Side-chain changes in a minibinder against a Bacteroidales N-acetyltransferase domain protein

The target is an N-acetyltransferase domain-containing protein from Bacteroidales.

Target sequence: MIRQVELQDAKAITNIYNEYVLQSVATFDTEPVLEEEMRTRIAEISSRFPYFVYEENQEITGYCYAHTWKERSAYRYTLETTVYLSPGHTGKGIGMLLMKKLIGACRENGYRALIACITEGNEASNILHEKLGFKQVSHFKKVGLKFDRWLDVADYELLLTPTCD

Starting sequence of the 84-residue minibinder: GLNFEELGRLTFEEAVELAREAAREGDPELAARYLFRAYKRSENGSSESIRRVYQVEKAYRKGELSEEEALARLRAAMDELLRQ

Predicted complex (target, then binder):
């Protein structure tokens, strides 16, 4: 079941996130995050933006949130989105459920565009975002360095239809 | 080694055994990767412990620790984790 994040979720979210930090290129953080650091991030993001967790049998196996894409005022209706699934829990439709909830919340709150920044080689994320209606709009070559590898990033964009009567 | 999704399916016991095997084969980086997974499955795993193991792996990659020194520290972390 999907619910709003709570600060006590920080341990579970940290454990998921650090697997990506330590074992993947899906995040450009290179050092594992302390639980208290993650608690601060959750508090800051969730006070301003939608932030959801997927919980089943009292275990958090995925989460997603939106946050500021760029700081200048003209960007304020465009958010960056992020989704992480606990390793070993992919292929069960959890990412789709989380992202549909997030997209709906962003649309309801008046946002007009969502950006997903996806590191090269993350085919599962590419497929997920394409199924949700995102389109690739950029390809930045060799913009990140992790594990002594220079890495490309593609941005995917979803335009949200305004809710008007 | 195992890919990201295969790592995600390891049990605590499987992760520890793979970490020990990587250590016996003289591969501190691979041993650390399996040990990170074991910490996630452990009730006593903490982000501080994970960061300490990360610092051993980083120091080894930078040439600041020898293979023998890195493996000794990783084995100590494995032993500590198992005693809890």
């Amino acid at each position: 079941m999907i619910r709003q994040v709570e600060l006590q979720d920080a341990k579970a979210i940290t454990n998921i996130y650090n697997e990506y930090v330590l074992q993947s290129v899906a995040t450009f953080d290179t050092e594992p995050v302390l639980e208290e650091e993650m608690r601060t991030r959750i508090a800051e993001i969730s006070s301003r933006f939608p932030y959801f967790v997927y919980e089943e049998n009292q275990e958090i196996t995925g989460y997603c949130y939106a946050h500021t894409w760029k700081e200048r005022s003209a960007y304020r209706y465009t958010l960056e989105t992020t989704v992480y699934l606990s390793p070993g829990h992919t292929g069960k439709g959890i990412g789709m459920l989380l992202m549909k909830k997030l997209i709906g919340a962003c649309r309801e709150n008046g946002y007009r565009a969502l950006i997903a920044c996806i590191t090269e080689g993350n085919e599962a994320s590419n497929i997920l975002h394409e199924k949700l209606g995102f389109k690739q709009v950029s390809h930045f070559k060799k913009v990140g360095l992790k594990f002594d590898r220079w890495l490309d990033v593609a941005d995917y964009e979803l335009l949200l239809t305004p809710t008007c009567d | 080694g195992l890919n990201f999704e295969e790592l995600g399916r390891l049990t605590f016991e499987e992760a520890v055994e793979l970490a020990r095997e990587a250590a016996r084969e003289g591969d501190p980086e691979l041993a650390a990767r399996y040990l990170f997974r074991a910490y996630k499955r452990s009730e006593n795993g903490s982000s501080e412990s994970i960061r300490r193991v990360y610092q051993v792996e980083k120091a080894y990659r930078k040439g600041e620790l020898s293979e023998e020194e890195a493996l000794a520290r990783l084995r100590a972390a494995m032993d500590e984790l198992l005693r809890q």

All structures and binding outcomes described here are computed predictions, and none has been measured experimentally.

The model suggests that the binder changes E5->R/E43->P leave affinity for the target far lower than that of the starting design. In the binder's first helix, E5 hydrogen bonds to the backbone of target G88 and to target T90, against which it also rests, while the binder's loop residue E43 has no steady partner. The mutant cannot be placed reliably on the target. Disturbing the bonds at position 5 is a plausible cause, although this pair does not separate the two changes. Neither is kept.

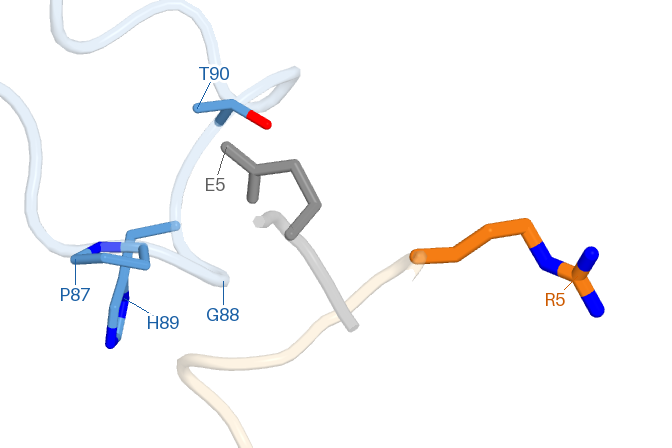
E5->R laid onto the earlier design's pose near target P87, G88, H89 and T90, with the old side chain gray, the new one orange and target residues blue. Dashes in these pictures mark polar contacts in a single prediction; the discussion ignores those that don't recur across predictions.

Introducing F4->E/F36->W/S47->A is predicted to lower binding sharply. Binder F4, in the first helix, lies against target E19, Y20, Q23, S24 and P87. Binder F36, in the third helix, touches target L22, and S47, in the fourth, meets target L34 and hydrogen bonds to the backbone of E35. No dependable complex emerges, and the mutant is discarded. Glutamate would put a negative charge beside target E19 and alanine lacks serine's hydroxyl, so several causes are possible.

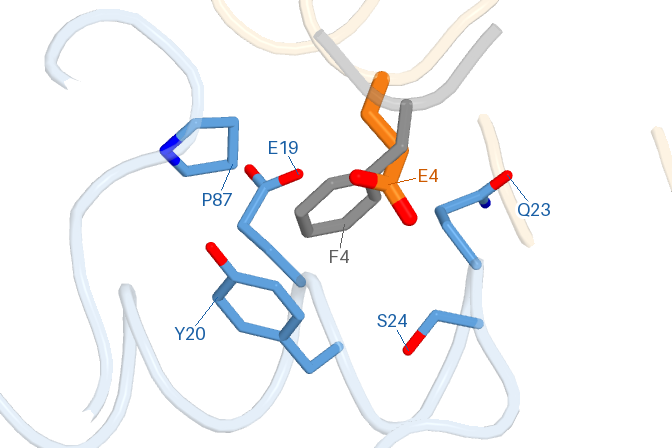
F4->E with target E19, Y20, Q23, S24 and P87.

Predicted binding after E5->R alone is weaker, so the starting design stays. The binder's placement is again uncertain. Glutamate accepts hydrogen bonds whereas arginine's side chain donates them, which suggests that this particular design relies on the bonds from E5 to target G88 and T90.

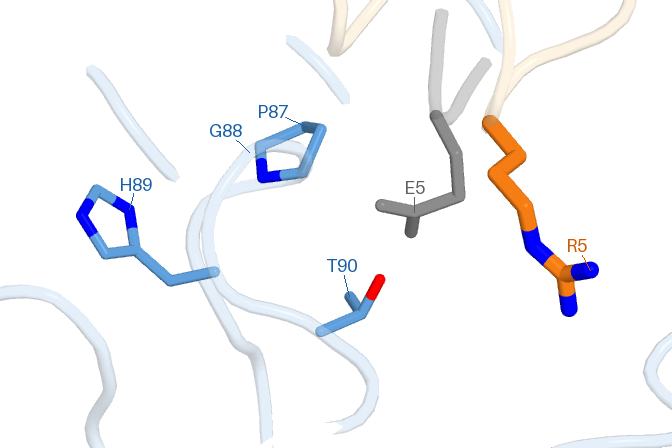
E5->R with target P87, G88, H89 and T90.

The R33->N/R37->W mutant's modelled grip on the target is far looser than before. Both positions lie in the binder's third helix, where R33 leans on target Q23 and makes a backbone hydrogen bond to it, and R37 forms a salt bridge with target E19. Removing both positive charges near that glutamate may contribute, but without a trustworthy bound structure the cause remains open. The pair is dropped.

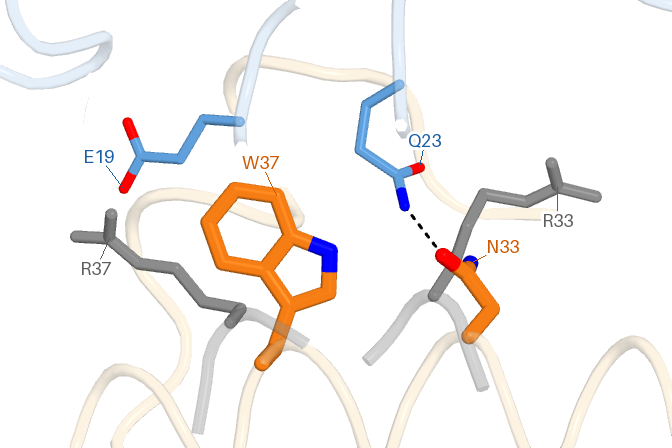
R33->N/R37->W with target E19 and Q23.

The model suggests that E5->Q/R37->W/R51->L leaves affinity much lower than before. Binder R51, in the fourth helix, lies along target P32 and L34, hydrogen bonds to the P32 backbone and pairs with the charge of target E37. Leucine could supply only the nonpolar part of this. The mutant also gives up the salt bridge from position 37 to target E19 and alters the partner of target G88 and T90. It has no well-defined binding position and is set aside.

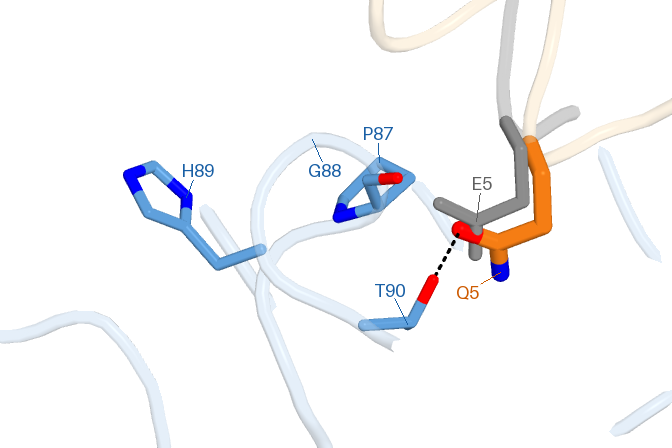
E5->Q with target P87, G88, H89 and T90.

Introducing F36->S/S47->E/E48->R is expected to lower binding greatly. Binder S47 and E48, in the fourth helix, both touch target L34, with S47 also bonded to the backbone of target E35. Longer, charged side chains may fit poorly there, and serine at position 36 offers target L22 little nonpolar surface. The predicted complex is too uncertain to decide between these readings, and none of the changes is retained.

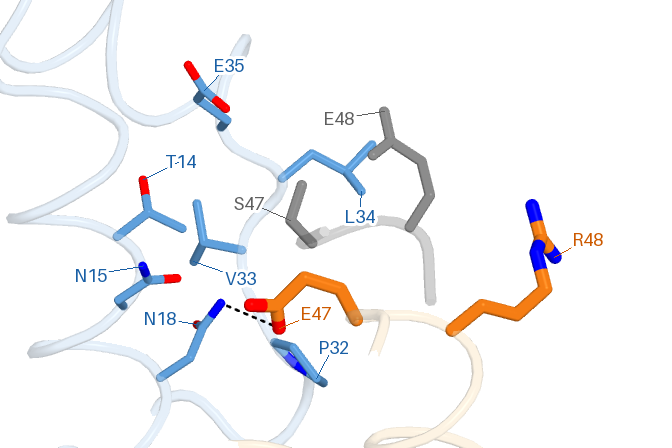
S47->E/E48->R with target T14, N15, N18 and P32 to E35.

The L7->F/E48->K/Y54->F mutant's computed grip is looser than that of the starting design. In the binder's first helix, F7 settles against target Q23, which leucine only grazes, and K48 keeps the contact with target L34. In the fourth helix, F54 still lies on target L22, E31 and P32 but loses tyrosine's hydrogen bond to the backbone of target T30. The missing hydroxyl is the most visible explanation, though the other changes may share the responsibility. The mutant is not taken forward.

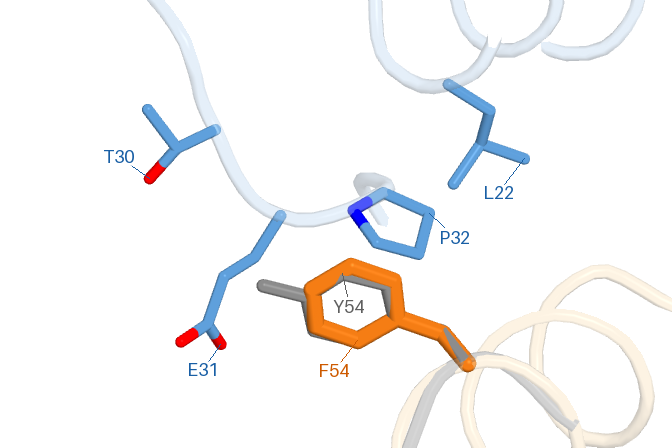
Y54->F with target L22, T30, E31 and P32.

Binding after Y54->A is predicted to be weaker. Alanine has neither the ring that covers target L22, E31 and P32 nor the hydroxyl that reaches T30, and the binder no longer docks with any certainty. This single change suggests that the tyrosine helps to hold the fourth helix against this target loop, and Y54 stays.

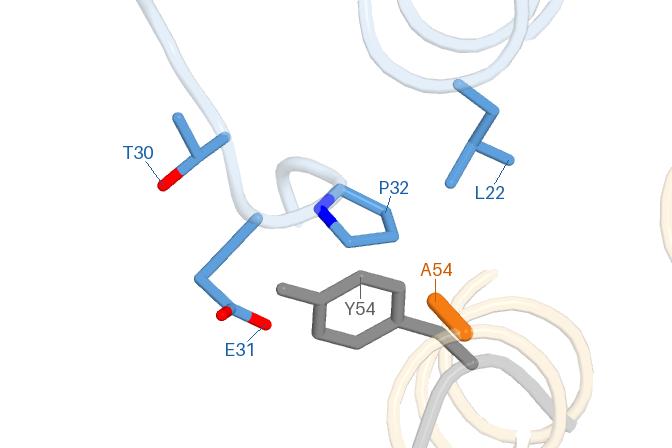
Y54->A with target L22, T30, E31 and P32.

The model suggests that K62->R leaves affinity about where it was. Neither lysine nor arginine at this position in the binder's fourth helix makes lasting contact with the target, and the charge is conserved. The starting sequence remains the best design so far.

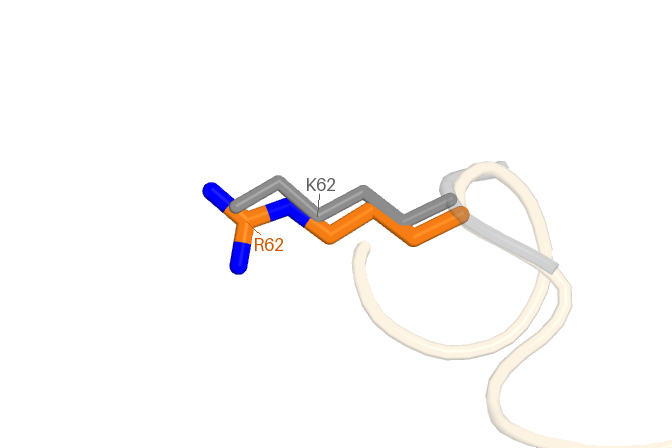
K62->R, with no target residue near enough to be drawn.

Introducing F4->W/R33->D/R37->L is predicted to lower binding severely. Tryptophan may be too bulky where binder F4 fits against target Y20 and P87. In the third helix, aspartate reverses the charge beside target Q23, and leucine cannot form a salt bridge with target E19. No reliable arrangement is found to show which matters most, and all three changes are dropped.

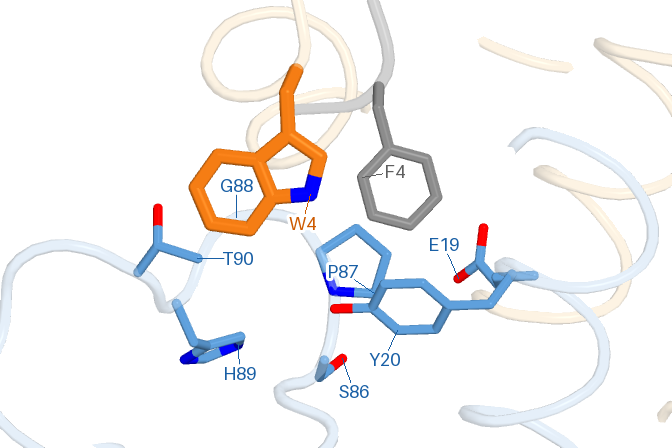
F4->W laid onto the earlier design's pose, with target E19, Y20 and S86 to T90.

Predicted binding after K40->M is far stronger. In the binder's third helix, K40 touches target E19, forms a salt bridge with it and hydrogen bonds to target S86. Methionine gives up those polar bonds, lies against target N15, N18 and E19, and gains a backbone hydrogen bond to N15. A likely reading is that a flexible, uncharged chain fits closely along this target helix without the cost of stripping water from a lysine. Even a polar surface offers carbon atoms for such packing. This mutant becomes the best design so far.

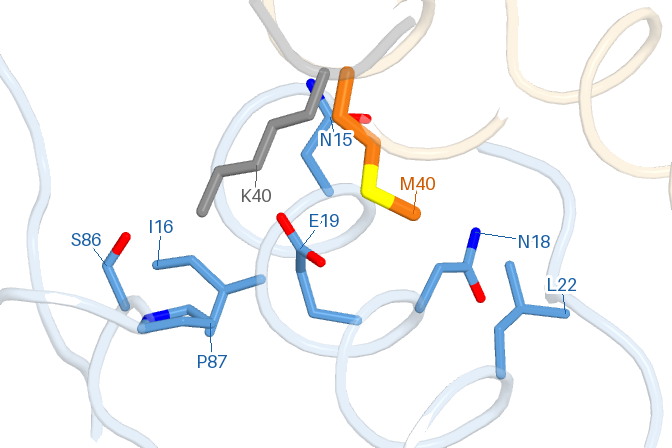
K40->M with target N15, I16, N18, E19, L22, S86 and P87.

The E5->R/F36->P mutant's modelled grip is tighter than that of the M40 design. Binder R5 hydrogen bonds to target T90 but loses the bond to G88, and P36 maintains contact with target L22. Elsewhere, binder L7 now rests on target Q23 and binder R41 forms a salt bridge with target E19. Proline often distorts a helix, so a small adjustment of the fit may underlie these gains. Since E5->R alone is unfavorable in the starting design, its effect may depend on M40 or P36, or may simply be outweighed. Both changes are carried forward.

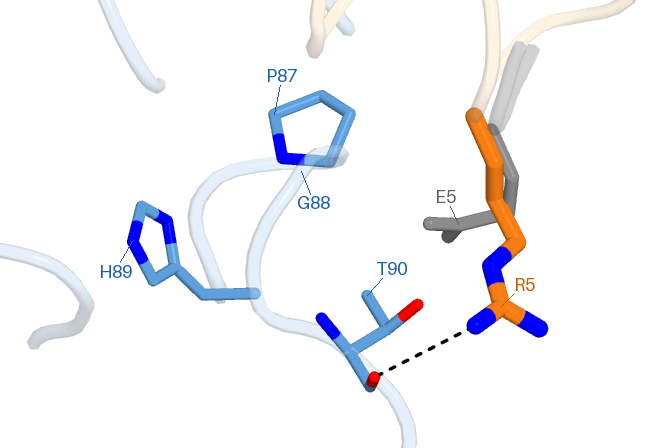
E5->R with target P87, G88, H89 and T90.

The model suggests that G1->M leaves affinity essentially unchanged. The binder's first residue sits in a loop and has no steady contact with the target in either form, so glycine is retained.

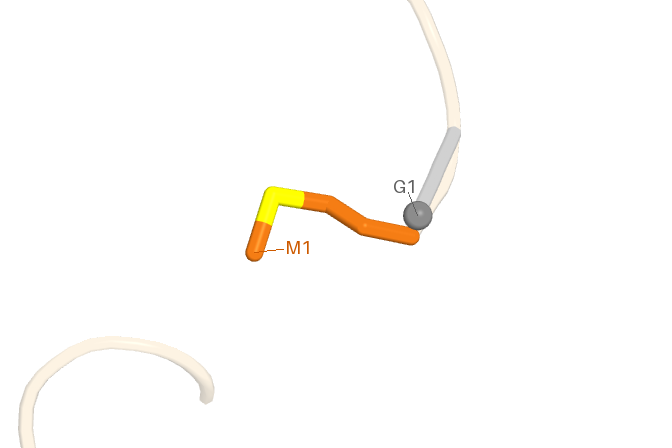
G1->M, with no target residue near enough to be drawn.

Introducing M40->L/I50->Y is expected to lower binding steeply from the best design so far. Binder M40 lies across target N15, N18 and E19, and I50, in the fourth helix, touches target P32. Branched leucine may follow the target helix less well than methionine, and tyrosine may crowd the proline. The mutant has no convincing bound position and is rejected.

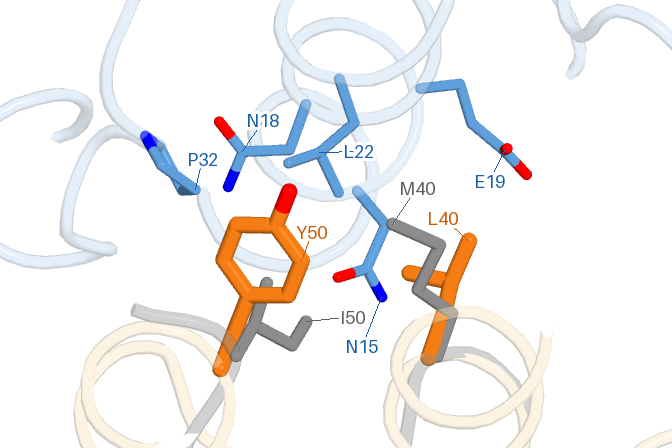
M40->L/I50->Y laid onto the earlier design's pose, with target N15, N18, E19, L22 and P32.

Computed binding after L7->Y/M40->T is far weaker, and the binder's placement becomes uncertain. Threonine is short and branches close to the backbone, so it probably cannot span target N15, N18 and E19 as methionine does. Tyrosine also adds bulk where binder L7 meets target Q23, so the loss cannot be assigned to position 40 alone. Neither change is kept.

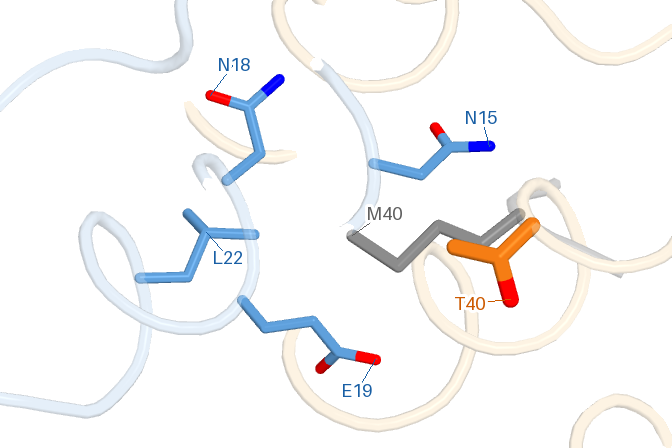
M40->T laid onto the earlier design's pose, with target N15, N18, E19 and L22.

The F4->L/R41->D/Q55->R mutant's predicted grip is much looser than before. Leucine removes the ring that lies on target E19, Y20, Q23 and P87. Aspartate in the third helix replaces the salt bridge to target E19 with a likely repulsion, and arginine in the fourth replaces a glutamine that hydrogen bonds to target E31. Any of these could explain why no dependable complex is found, and the mutant is discarded.

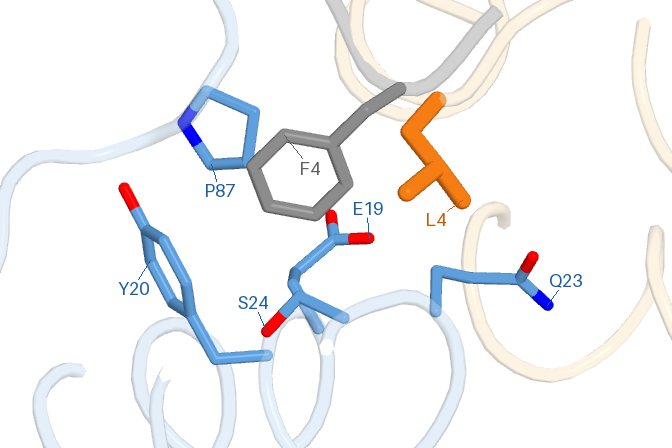
F4->L laid onto the earlier design's pose, with target E19, Y20, Q23, S24 and P87.

The model suggests that R9->V/S47->M leaves affinity far lower than before. Binder R9, in the first helix, only brushes target G88, whereas S47 sits against target L34 and E35 and bonds to the E35 backbone. Methionine is larger and has no hydroxyl, which makes position 47 the likelier cause, although valine is also a poor helix former. The mutant cannot be positioned with confidence and is not retained.

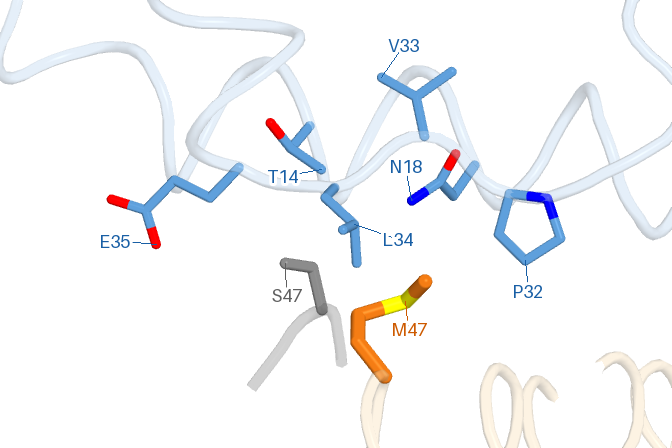
S47->M with target T14, N18 and P32 to E35.

Introducing R37->Y/E43->P/M78->L is predicted to raise binding. Binder Y37 trades the salt bridge with target E19 for close contact with E19 and Q23. In the binder loop, P43 makes a backbone hydrogen bond to target K11, which glutamate hardly reaches, while position 78, in the fifth helix, has no steady target contact before or after. The hydrogen bond from binder R33 to target Q23 and the salt bridge from binder R41 to target E19 are lost. Ring packing and a stiffer loop may outweigh these losses, but no single change can be credited. All three are kept.

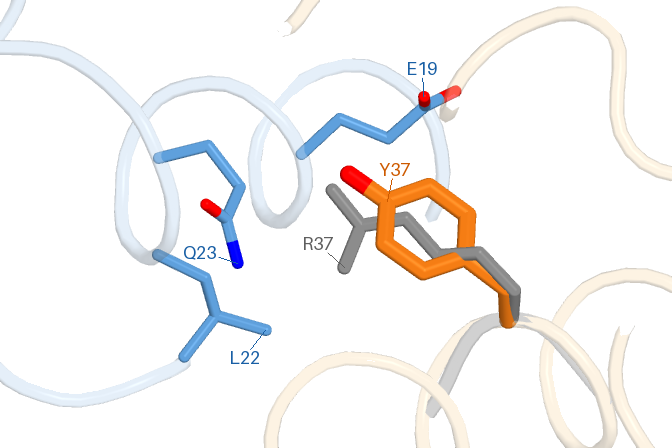
R37->Y with target E19, L22 and Q23.

The best design overall carries E5->R/F36->P/R37->Y/K40->M/E43->P/M78->L. Its interface is modelled with confidence, and its predicted binding is far stronger than that of the starting design.

Final sequence: GLNFRELGRLTFEEAVELAREAAREGDPELAARYLPYAYMRSPNGSSESIRRVYQVEKAYRKGELSEEEALARLRAALDELLRQ

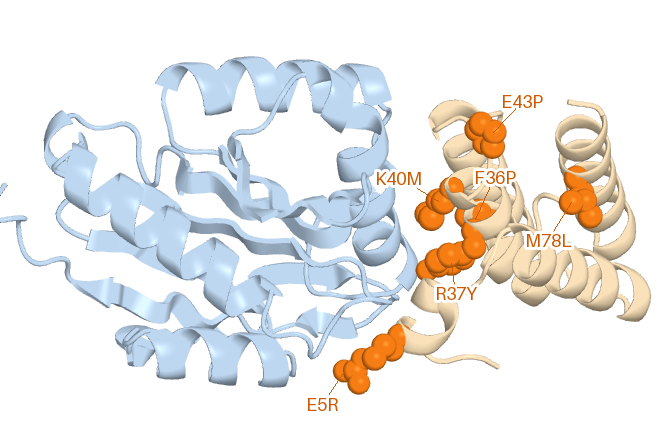
The whole final complex, with the target pale blue, the binder pale orange and the side chains that differ from the start as orange spheres.

Along the target helix running through N15, N18, E19, L22 and Q23, the predictions favor close packing by uncharged side chains. The clearest case is methionine at binder position 40, the only gain traced to a single change. Tyrosine at 37 and proline at 36 lie on the same face, and proline at 43 accompanies a backbone bond to target K11, though each is supported only in combination. Phenylalanine at binder position 4 links this helix to target P87, and every mutant that replaces it, always alongside other changes, fares far worse.

Along the target stretch from T30 to E37, the predictions favor side chains that both pack and hydrogen bond to the exposed backbone. In the binder these are a small serine at 47, a tyrosine at 54 and an arginine at 51, which also pairs with target E31 and E37. The predictions argue against trimming Y54 and, less directly, against bulky residues at 47, leucine or threonine at 40, and new acidic residues near target E19. Changes at binder positions 1 and 62, away from the interface, offer no predicted gain.